Engineer: What is the target, and which sequences are we working with?

Analyst: It is esterase YqiA from Gammaproteobacteria, a bacterial enzyme; the stretch used may be one domain of it.

Target sequence: MQKILLSLHGYHSSPGSLKARLMSSYLAEHFPEISFLCPQLPCQPEKMWTLIESVFEQYKGAEIAVMGSSLGGYLAANASEQYGVKVVLINPAVLPYCLLQQYTGMQTHPYTQESYRIDENYLQQLRKLAVKELSDRQKYWVLLQKKDEVLNYQEAFDKFQGCKITCEEGGDHSFIGFERFLPDIIKFLF

Starting binder, a 64-residue minibinder: MKPRIIDYVVLDDDGEAMTLKLLITKDGEVYPIVDEPMSEEYAKKYLRYAREFAKRNGYKYGLQ

Co-folded model of the target and the binder:
Amino acid sequence: MQKILLSLHGYHSSPGSLKARLMSSYLAEHFPEISFLCPQLPCQPEKMWTLIESVFEQYKGAEIAVMGSSLGGYLAANASEQYGVKVVLINPAVLPYCLLQQYTGMQTHPYTQESYRIDENYLQQLRKLAVKELSDRQKYWVLLQKKDEVLNYQEAFDKFQGCKITCEEGGDHSFIGFERFLPDIIKFLF
Amino acid sequence: MKPRIIDYVVLDDDGEAMTLKLLITKDGEVYPIVDEPMSEEYAKKYLRYAREFAKRNGYKYGLQ
């Protein structure tokens, strides 16, 4: 059975991010039988989700697990509910449509140069992907750093009560020292 | 039509081989997937070649 780790990056980020590089390097060295996939997510939330659905359709029958950071964590939670897969959420967004509402207007993605507009339609696309209820808390491991300067960690802490949670006193939004968790993440997911 | 993921080899500007992993959706949109460690500089080049693949082969590039 093929094993796949789908990695979902955050808002305005890329597969070249440090967490993605750390995990892909770790898997290449220690678990070459696990395929690492980190798609460059498009900017429209409906297209993000269509892309994710396409990955699950292409690899139907494989053992797929997901890790997601920030906005990617928001998407990973939805993937867990839709496909019953294990997920690791790293400083996940819970209410991204509230946060992004303050950035209404024209945007340009810094890595892909994709131009898009954050408007009410954009925010509604995000709302449609929200997980309302968790069907299996054992599928989730949530990693939080309380000094995350972008997101209020308490939102994720409250949302994911009853799941496995690691909640560190310091840190930041990037999740300082993520590499410490690489072996345990793989053990949890596979 | 089902989505498919392919590996596609290109030659970069320096004549070096680069393998792209590409998702082609059922609607004919191309999305690059990174499956190995890459610097951000290399990843930008990777994205550029994914866009050129889509254009050359009559697909829509999904990140435009």
């Amino acid at each position: 059975m093929q094993k796949i780790l789908l990695s979902l990056h955050g808002y305005h980020s890329s597969p070249g991010s440090l967490k993605a590089r750390l995990m892909s390097s770790y898997l290449a060295e220690h678990f070459p039988e696990i395929s690492f996939l980190c798609p460059q997510l498009p900017c429209q939330p409906e297209k993000m989700w269509t892309l994710i659905e396409s990955v699950f359709e292409q690899y139907k029958g494989a053992e797929i697990a997901v890790m997601g950071s920030s906005l990617g964590g928001y998407l990973a939670a939805n993937a867990s509910e839709q496909y019953g897969v294990k997920v690791v959420l790293i400083n996940p967004a819970v209410l991204p449509y509230c946060l992004l509402q303050q950035y209404t207007g024209m945007q340009t993605h810094p890595y892909t140069q994709e131009s898009y507009r954050i408007d009410e339609n954009y925010l509604q696309q995000l709302r449609k992907l929200a997980v309302k209820e968790l069907s299996d808390r054992q599928k989730y491991w949530v990693l939080l750093q309380k000094k995350d300067e972008v997101l209020n960690y308490q939102e994720a802490f409250d949302k994911f009560q009853g799941c496995k949670i690691t909640c560190e006193e310091g840190g930041d939004h990037s999740f300082i020292g993520f590499e410490r968790f690489l072996p345990d993440i793989i053990k949890f997911l596979f | 039509m089902k989505p498919r993921i392919i590996d596609y080899v290109v030659l970069d500007d320096d004549g070096e081989a680069m393998t792209l992993k590409l998702l082609i959706t059922k609607d004919g949109e191309v999305y690059p997937i990174v499956d190995e460690p890459m610097s951000e500089e290399y990843a930008k080049k990777y994205l550029r070649y994914a866009r050129e693949f889509a254009k050359r082969n009559g697909y829509k590039y999904g990140l435009q």

Engineer: What does the site look like?

Analyst: It is a mixed surface. The target's strand residues Leu37 and Pro39, its loop residue Pro42 and its helix residues Leu51 and Val55 offer greasy patches. Around them lie polar groups such as Ser54, Gln58, Tyr59, Gln40 and Thr112, plus the charged Lys47. The binder covers this with three strands, a helix and its tail. All structures and effects here are computed by models, and no experiment has tested any of them.

Engineer: The first trial puts asparagine in place of Leu23 and lysine in place of Glu29. Up, down or flat?

Analyst: In the starting design, Leu23 sits on a strand against the target's Leu51 and Ser54, and Glu29 forms a salt bridge with the target's Lys47. Predicted binding goes down, by a large margin, and the model no longer places the binder with confidence. Probably the polar asparagine suits Leu51 poorly and the new lysine repels Lys47, but the two effects can't be separated. The working design stays as it was.

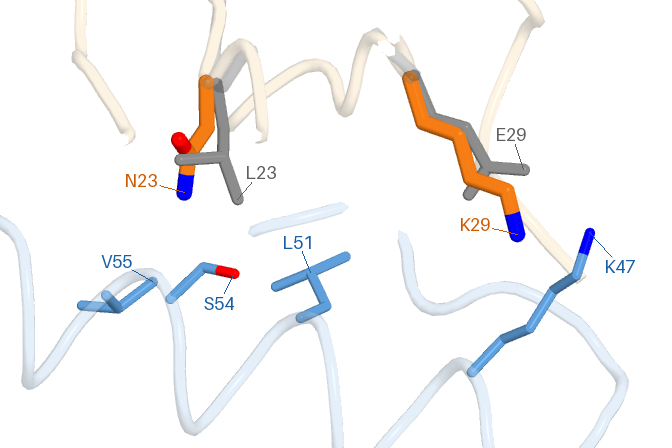
Asparagine in place of Leu23 and lysine in place of Glu29, laid onto the earlier pose, with old side chains in gray, new ones in orange and the target's Lys47, Leu51, Ser54 and Val55 in blue. Throughout, dashed lines are the polar contacts of just the one model drawn; the text follows the consensus of the predictions, so the two can differ.

Engineer: Next, phenylalanine in place of Pro3 and serine in place of Pro37. Is binding better or worse?

Analyst: Both prolines are in loops: Pro3 rests on the target's Ser54 and Glu57, Pro37 on its Ser24 and Ser25. Binding is predicted to be much worse, again without a trustworthy placement. Phenylalanine may be too bulky for its spot, and serine gives up proline's greasy, rigid ring. Either could be to blame, and neither change is kept.

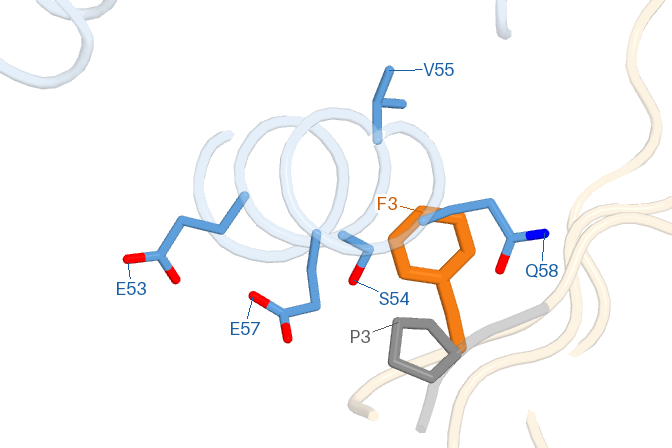
Phenylalanine in place of Pro3, near the target's Glu53, Ser54, Val55, Glu57 and Gln58.

Engineer: Then arginine in place of Lys21 and tyrosine in place of Leu23. Briefly, what happens to binding?

Analyst: Lys21 lies along the target's Leu37, while Leu23 covers Leu51 and Ser54. The pair is predicted to impair binding severely, and the pose is lost. Arginine keeps the positive charge, so charge alone gives no explanation. Tyrosine is larger than leucine and may not fit, though the trial doesn't isolate it. The working design is unchanged.

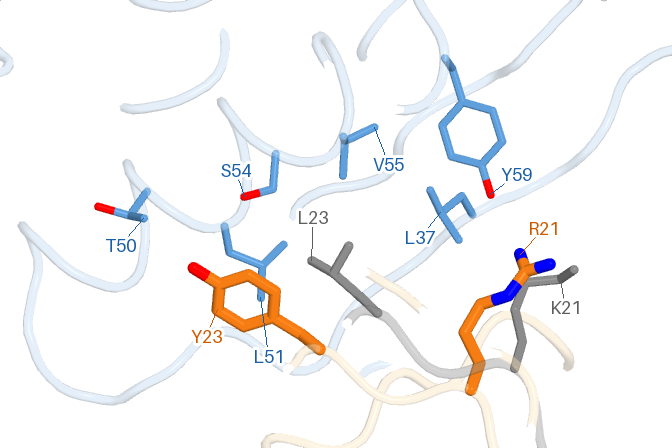
Arginine in place of Lys21 and tyrosine in place of Leu23, with the target's Leu37, Thr50, Leu51, Ser54, Val55 and Tyr59.

Engineer: Now a single change, isoleucine in place of Met38. How does it alter affinity?

Analyst: Met38 is a loop residue that only grazes the target's Gly16 and Arg21. The change probably raises affinity, so it is carried forward. Ile38 still makes only light contact, now reaching Pro15 too. Elsewhere Pro32 comes to rest on the target's Gln40 and Tyr46 hydrogen-bonds to it, while Leu47 lets go of that same residue. These shifts are small and don't fully explain the gain.

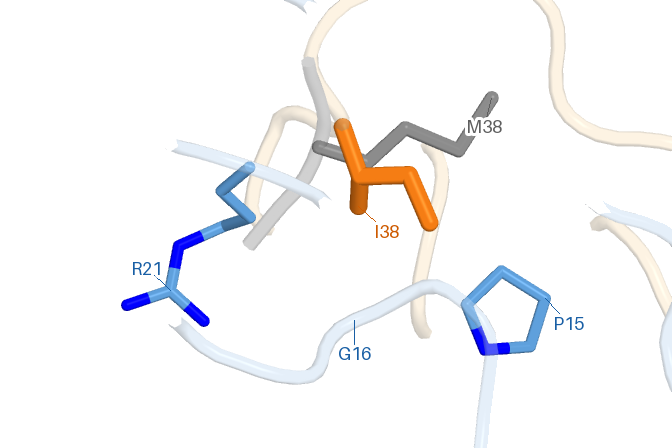
Isoleucine in place of Met38, beside the target's Pro15, Gly16 and Arg21.

Engineer: With Ile38 in the working design, glutamate replaces both Tyr31 and Asp35. Would that leave binding unaffected?

Analyst: Tyr31 lies on the target's Pro42 and Leu51, and Asp35 lightly touches Phe36 and Leu37. No, binding is predicted to drop sharply, with no reliable pose. Asp35 keeps its charge type, whereas Tyr31 trades an aromatic ring for a negative charge facing greasy residues. That second swap is the likelier culprit, though this is an inference. Neither change is kept.

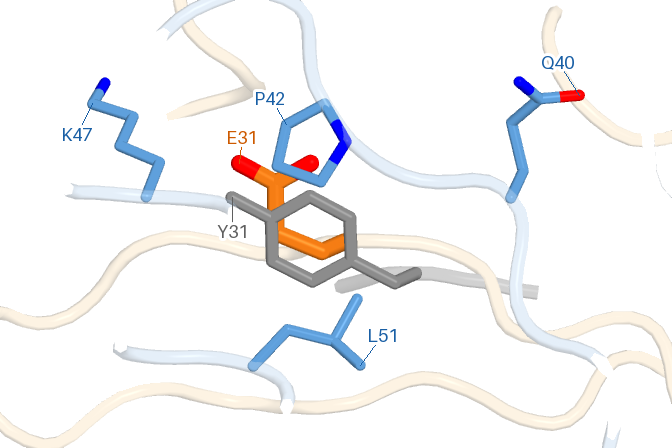
Glutamate in place of Tyr31, with the target's Gln40, Pro42, Lys47 and Leu51.

Engineer: Lysine in place of Leu63, alone. Up, down or flat?

Analyst: Leu63, near the binder's tail, packs against the target's Gln40, Pro42 and Thr112. Predicted binding goes down, and by a lot; the model can't settle on a pose. As the only change, lysine takes the blame: its charge probably costs too much where a greasy side chain had been sheltered. The working design keeps Leu63.

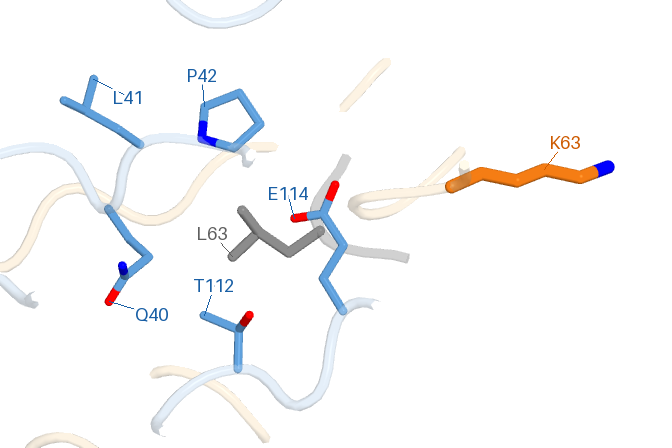
Lysine in place of Leu63, laid onto the earlier pose, with the target's Gln40, Leu41, Pro42, Thr112 and Glu114.

Engineer: And isoleucine in place of Leu63? Better or worse?

Analyst: The same three contacts are at stake. Neither: binding is predicted to stay about the same, so the working design does too. Ile63 holds on to Gln40 and Thr112, and exchanges Pro42 for Glu114. Isoleucine is as greasy as leucine and similar in size, which probably explains the tolerance.

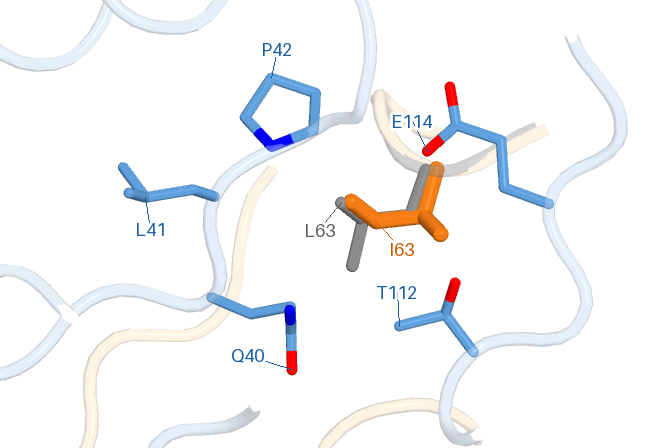
Isoleucine in place of Leu63, with the target's Gln40, Leu41, Pro42, Thr112 and Glu114.

Engineer: Isoleucine in place of Leu23, with phenylalanine in place of Gln64. In short?

Analyst: Leu23 has its usual partners, Leu51 and Ser54, and Gln64 just brushes the target's Glu114. The pair is predicted to impair binding, plainly but not drastically, and is dropped. Oddly, Ile23 keeps both partners and adds Val55, and the binder's Thr25 and Lys26 gain contacts nearby. Tyr46 loses its hydrogen bond to Gln40, but the contacts as a whole don't account for the loss.

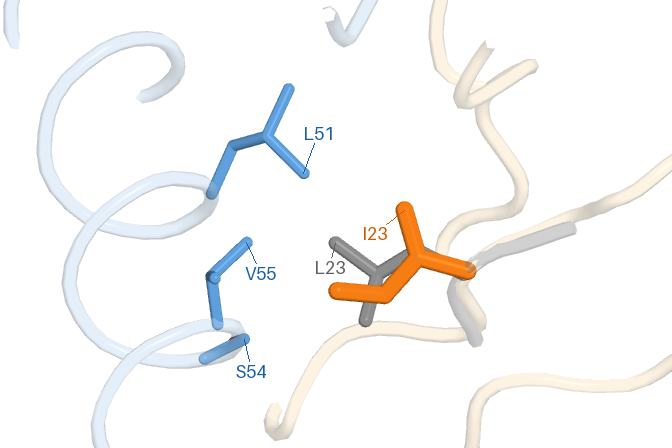
Isoleucine in place of Leu23, beside the target's Leu51, Ser54 and Val55.

Engineer: Valine in place of Ile33 and leucine in place of Ala43. What does that do to affinity?

Analyst: Ile33 is a strand residue on the target's Leu37 and Pro39; Ala43, on the helix, has no steady contact. Together the changes probably raise affinity, and both join the working design. Val33 keeps both partners, while Leu43 now reaches the target's Pro15. That extra greasy contact may help, but the trial can't divide the credit.

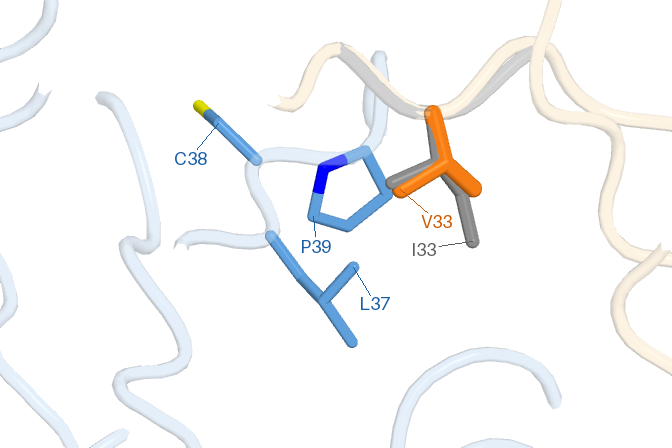
Valine in place of Ile33, with the target's Leu37, Cys38 and Pro39.

Engineer: On that design, asparagine in place of Ile5 and methionine in place of Val34. Is binding unaffected?

Analyst: Ile5 packs on the target's Gln58 and Tyr59. Val34 touches Pro15 and pairs with Cys38 backbone to backbone. No, a large drop is predicted, and the changes are discarded. Met34 retains both of its interactions, and Asn5 stays on Gln58 and hydrogen-bonds to Tyr59. Nearby, though, Lys21 leaves Leu37 and Leu23 leaves Leu51. Perhaps the altered side chains disturb their neighbors, but which one matters is unclear.

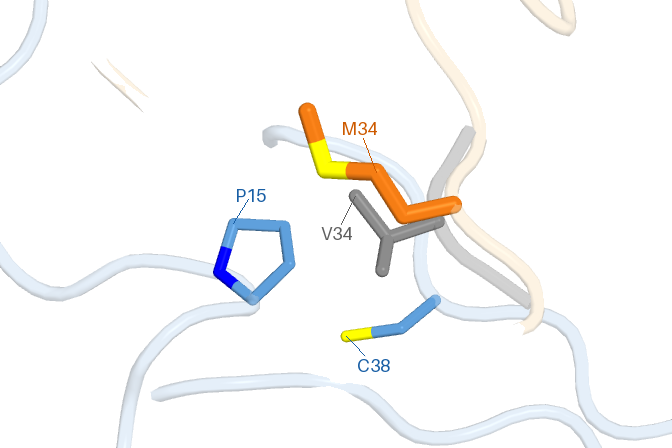
Methionine in place of Val34, beside the target's Pro15 and Cys38.

Engineer: Lysine in place of Ile5 and isoleucine in place of Leu23. Up, down or flat?

Analyst: Ile5 covers Gln58 and Tyr59, and Leu23 covers Leu51 and Ser54. Down, and heavily, in the predictions. The binder takes up a different pose, in which Lys5 has no steady partner and Ile23 lands on the target's Pro110. Replacing a greasy residue with a charged one at position 5 may weaken the original placement, but the pair can't be untangled. The working design stands.

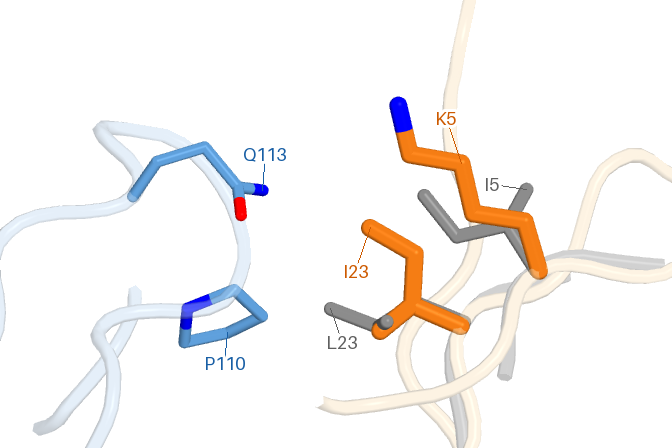
Lysine in place of Ile5 and isoleucine in place of Leu23, with the old binder laid onto the new pose and the target's Pro110 and Gln113 drawn.

Engineer: Methionine in place of Asp35 and aspartate in place of Pro37. Better or worse?

Analyst: Asp35 grazes the target's Phe36, and Pro37 packs on Arg21, Ser24 and Ser25. Much worse, by prediction, so neither is adopted. Asp37 finds no steady partner, and Met35 makes only light contacts. The backbones of Arg4 and Gly62 gain hydrogen bonds to the target's Gln58 and Lys47, yet Lys21 and Glu29 lose packing. Losing proline's contacts is a plausible cause, not an isolated one.

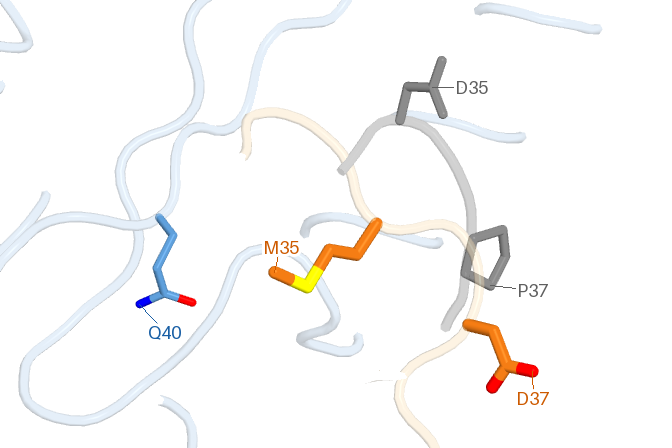
Aspartate in place of Pro37 and methionine in place of Asp35, with the old binder laid onto the new pose and the target's Gln40 drawn.

Engineer: Leucine in place of Tyr31 and serine in place of Asp35. Briefly?

Analyst: Tyr31 again sits on Pro42 and Leu51, with Asp35 barely against Phe36. The pair is expected to impair binding, a plain loss rather than a collapse, and is left out. Leu31 keeps both partners, and Ser35 still grazes Phe36; only Thr25's contact with Ser54 disappears. Leucine is greasy but lacks the aromatic ring, which may matter, though the serine could contribute.

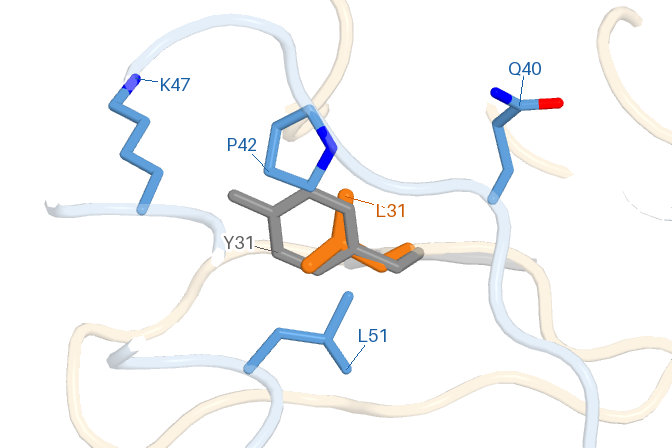
Leucine in place of Tyr31, with the target's Gln40, Pro42, Lys47 and Leu51.

Engineer: Glutamine in place of Ile38, together with lysine in place of Leu63. How does affinity change?

Analyst: Ile38 lightly touches Gly16 and Arg21, and Leu63 packs on Gln40, Pro42 and Thr112. Affinity probably falls a long way, with no dependable pose, and the working design is retained. Lysine at 63 was enough to cause a large predicted loss by itself, so this says little about glutamine at 38.

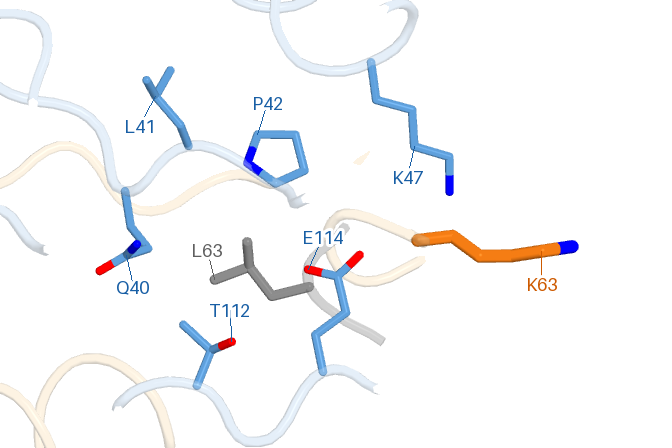
Lysine in place of Leu63, laid onto the earlier pose, with the target's Gln40, Leu41, Pro42, Lys47, Thr112 and Glu114.

Engineer: Glutamine in place of Pro32 and lysine in place of Leu47. Would binding hold steady?

Analyst: Pro32 packs on the target's Gln40 and also bonds to it backbone to backbone; Leu47, on the helix, packs on Thr112. No, binding is predicted to fall steeply, and the pose is lost. A charge replacing greasy Leu47 is one likely problem, but losing the proline may be another. Both original residues remain.

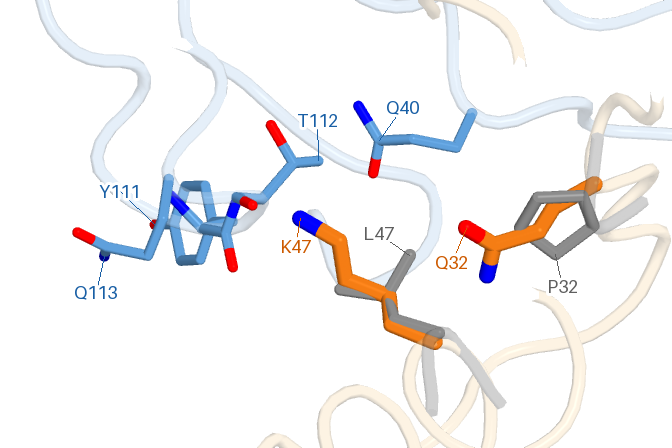
Glutamine in place of Pro32 and lysine in place of Leu47, laid onto the earlier pose, with the target's Gln40, Tyr111, Thr112 and Gln113.

Engineer: Leucine in place of Val34, on its own. Up, down or flat?

Analyst: Val34 contacts Pro15 and shares a backbone hydrogen bond with Cys38. Down, with a large predicted loss, so valine stays. Leu34 keeps both interactions, but Lys21, Thr25 and Glu29 each lose packing on the target. The larger side chain may push the strands slightly out of place.

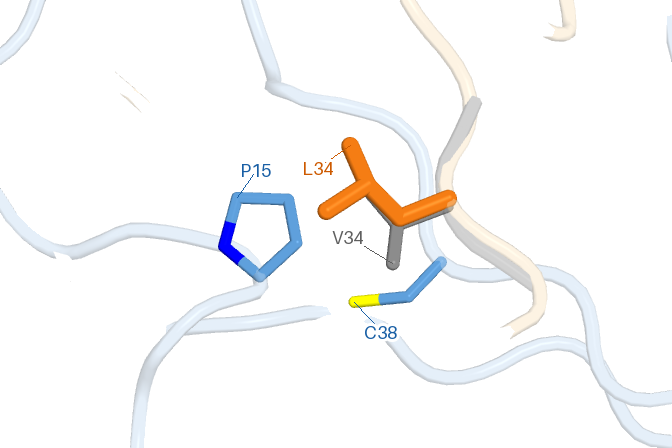
Leucine in place of Val34, beside the target's Pro15 and Cys38.

Engineer: Phenylalanine in place of Leu47 and methionine in place of Leu63. Better or worse?

Analyst: Leu47 touches Thr112; Leu63 touches Gln40, Pro42 and Thr112. Neither, as binding is predicted to be about unchanged, and the working design isn't updated. Phe47 adds Gln40 and Tyr111 to its contacts, and Met63 keeps all of leucine's. Pro37 loses its contact with Arg21. Both new side chains are greasy, which fits their being tolerated.

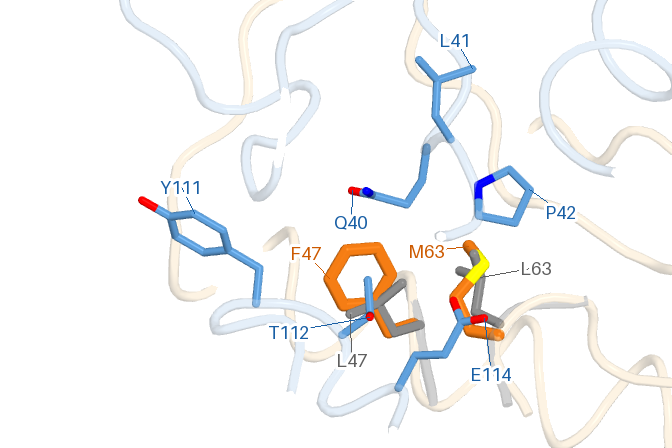
Phenylalanine in place of Leu47 and methionine in place of Leu63, with the target's Gln40, Leu41, Pro42, Tyr111, Thr112 and Glu114.

Engineer: Glutamine in place of Glu40, and phenylalanine in place of Leu47. In brief?

Analyst: Glu40, on the helix, packs on and hydrogen-bonds to the target's Tyr111, and Leu47 packs on Thr112. The pair is predicted to improve binding, and both changes are carried forward. Gln40 now hydrogen-bonds to the target's Ser14 and packs on Gly16 and Tyr111. Phe47 again spans Gln40, Tyr111 and Thr112, while Leu43 loses Pro15. The neutral glutamine may suit this polar corner better, but the gain belongs to the pair.

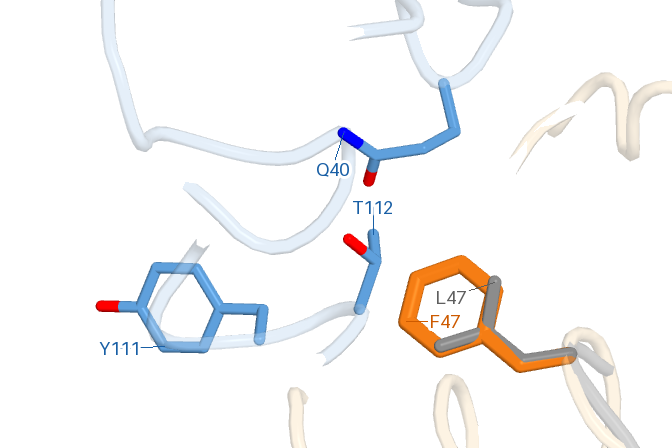
Phenylalanine in place of Leu47, with the target's Gln40, Tyr111 and Thr112.

Engineer: So which design is the best overall?

Analyst: This last working design, carrying Val33, Ile38, Gln40, Leu43 and Phe47. It is predicted to bind far better than the start, with a confidently modelled interface.

Final binder: MKPRIIDYVVLDDDGEAMTLKLLITKDGEVYPVVDEPISQEYLKKYFRYAREFAKRNGYKYGLQ

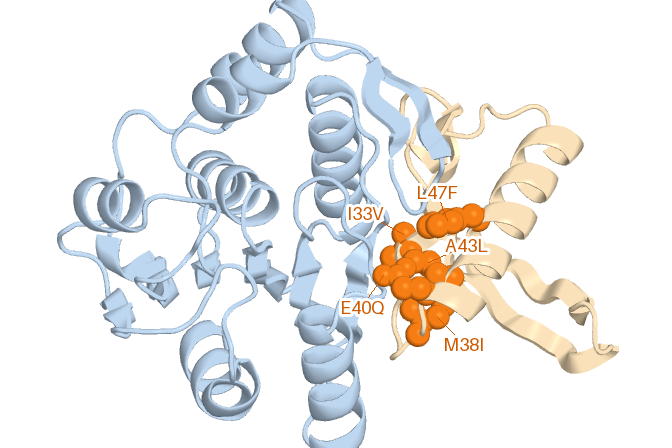
The whole final complex, with the target in pale blue, the binder in pale orange and the side chains that differ from the start as orange spheres.

Engineer: What does this target want from a binder?

Analyst: The predictions favor greasy side chains at the binder's core contacts. Position 63 is the clearest case: leucine and isoleucine do equally well, methionine is tolerated alongside Phe47, and lysine is badly disfavored even alone. At 47, phenylalanine appears in one neutral pair and one improved pair, so it looks acceptable and perhaps helpful.

Shape matters as well. Valine is favored at 34, since leucine alone costs a great deal while keeping the same direct contacts. Leucine is the safest choice at 23, and isoleucine at 5, although their replacements were only tried in pairs. Tyrosine at 31 looks better than leucine or glutamate, with the same caution. Isoleucine at 38 helps by itself, despite its light contact.

Engineer: And the polar and loop positions?

Analyst: Glutamate at 29 is worth keeping opposite the target's Lys47, and Lys26 pairs with the target's Glu53 in the final model. Glutamine at 40 suits the region around Ser14 and Tyr111. The prolines at 3, 32 and 37 are best left alone, since every pair that replaced one fared much worse. Above all, avoid putting charge where greasy contacts sit, and don't take preserved contacts as proof of preserved binding: several variants kept theirs and were still predicted to be weaker.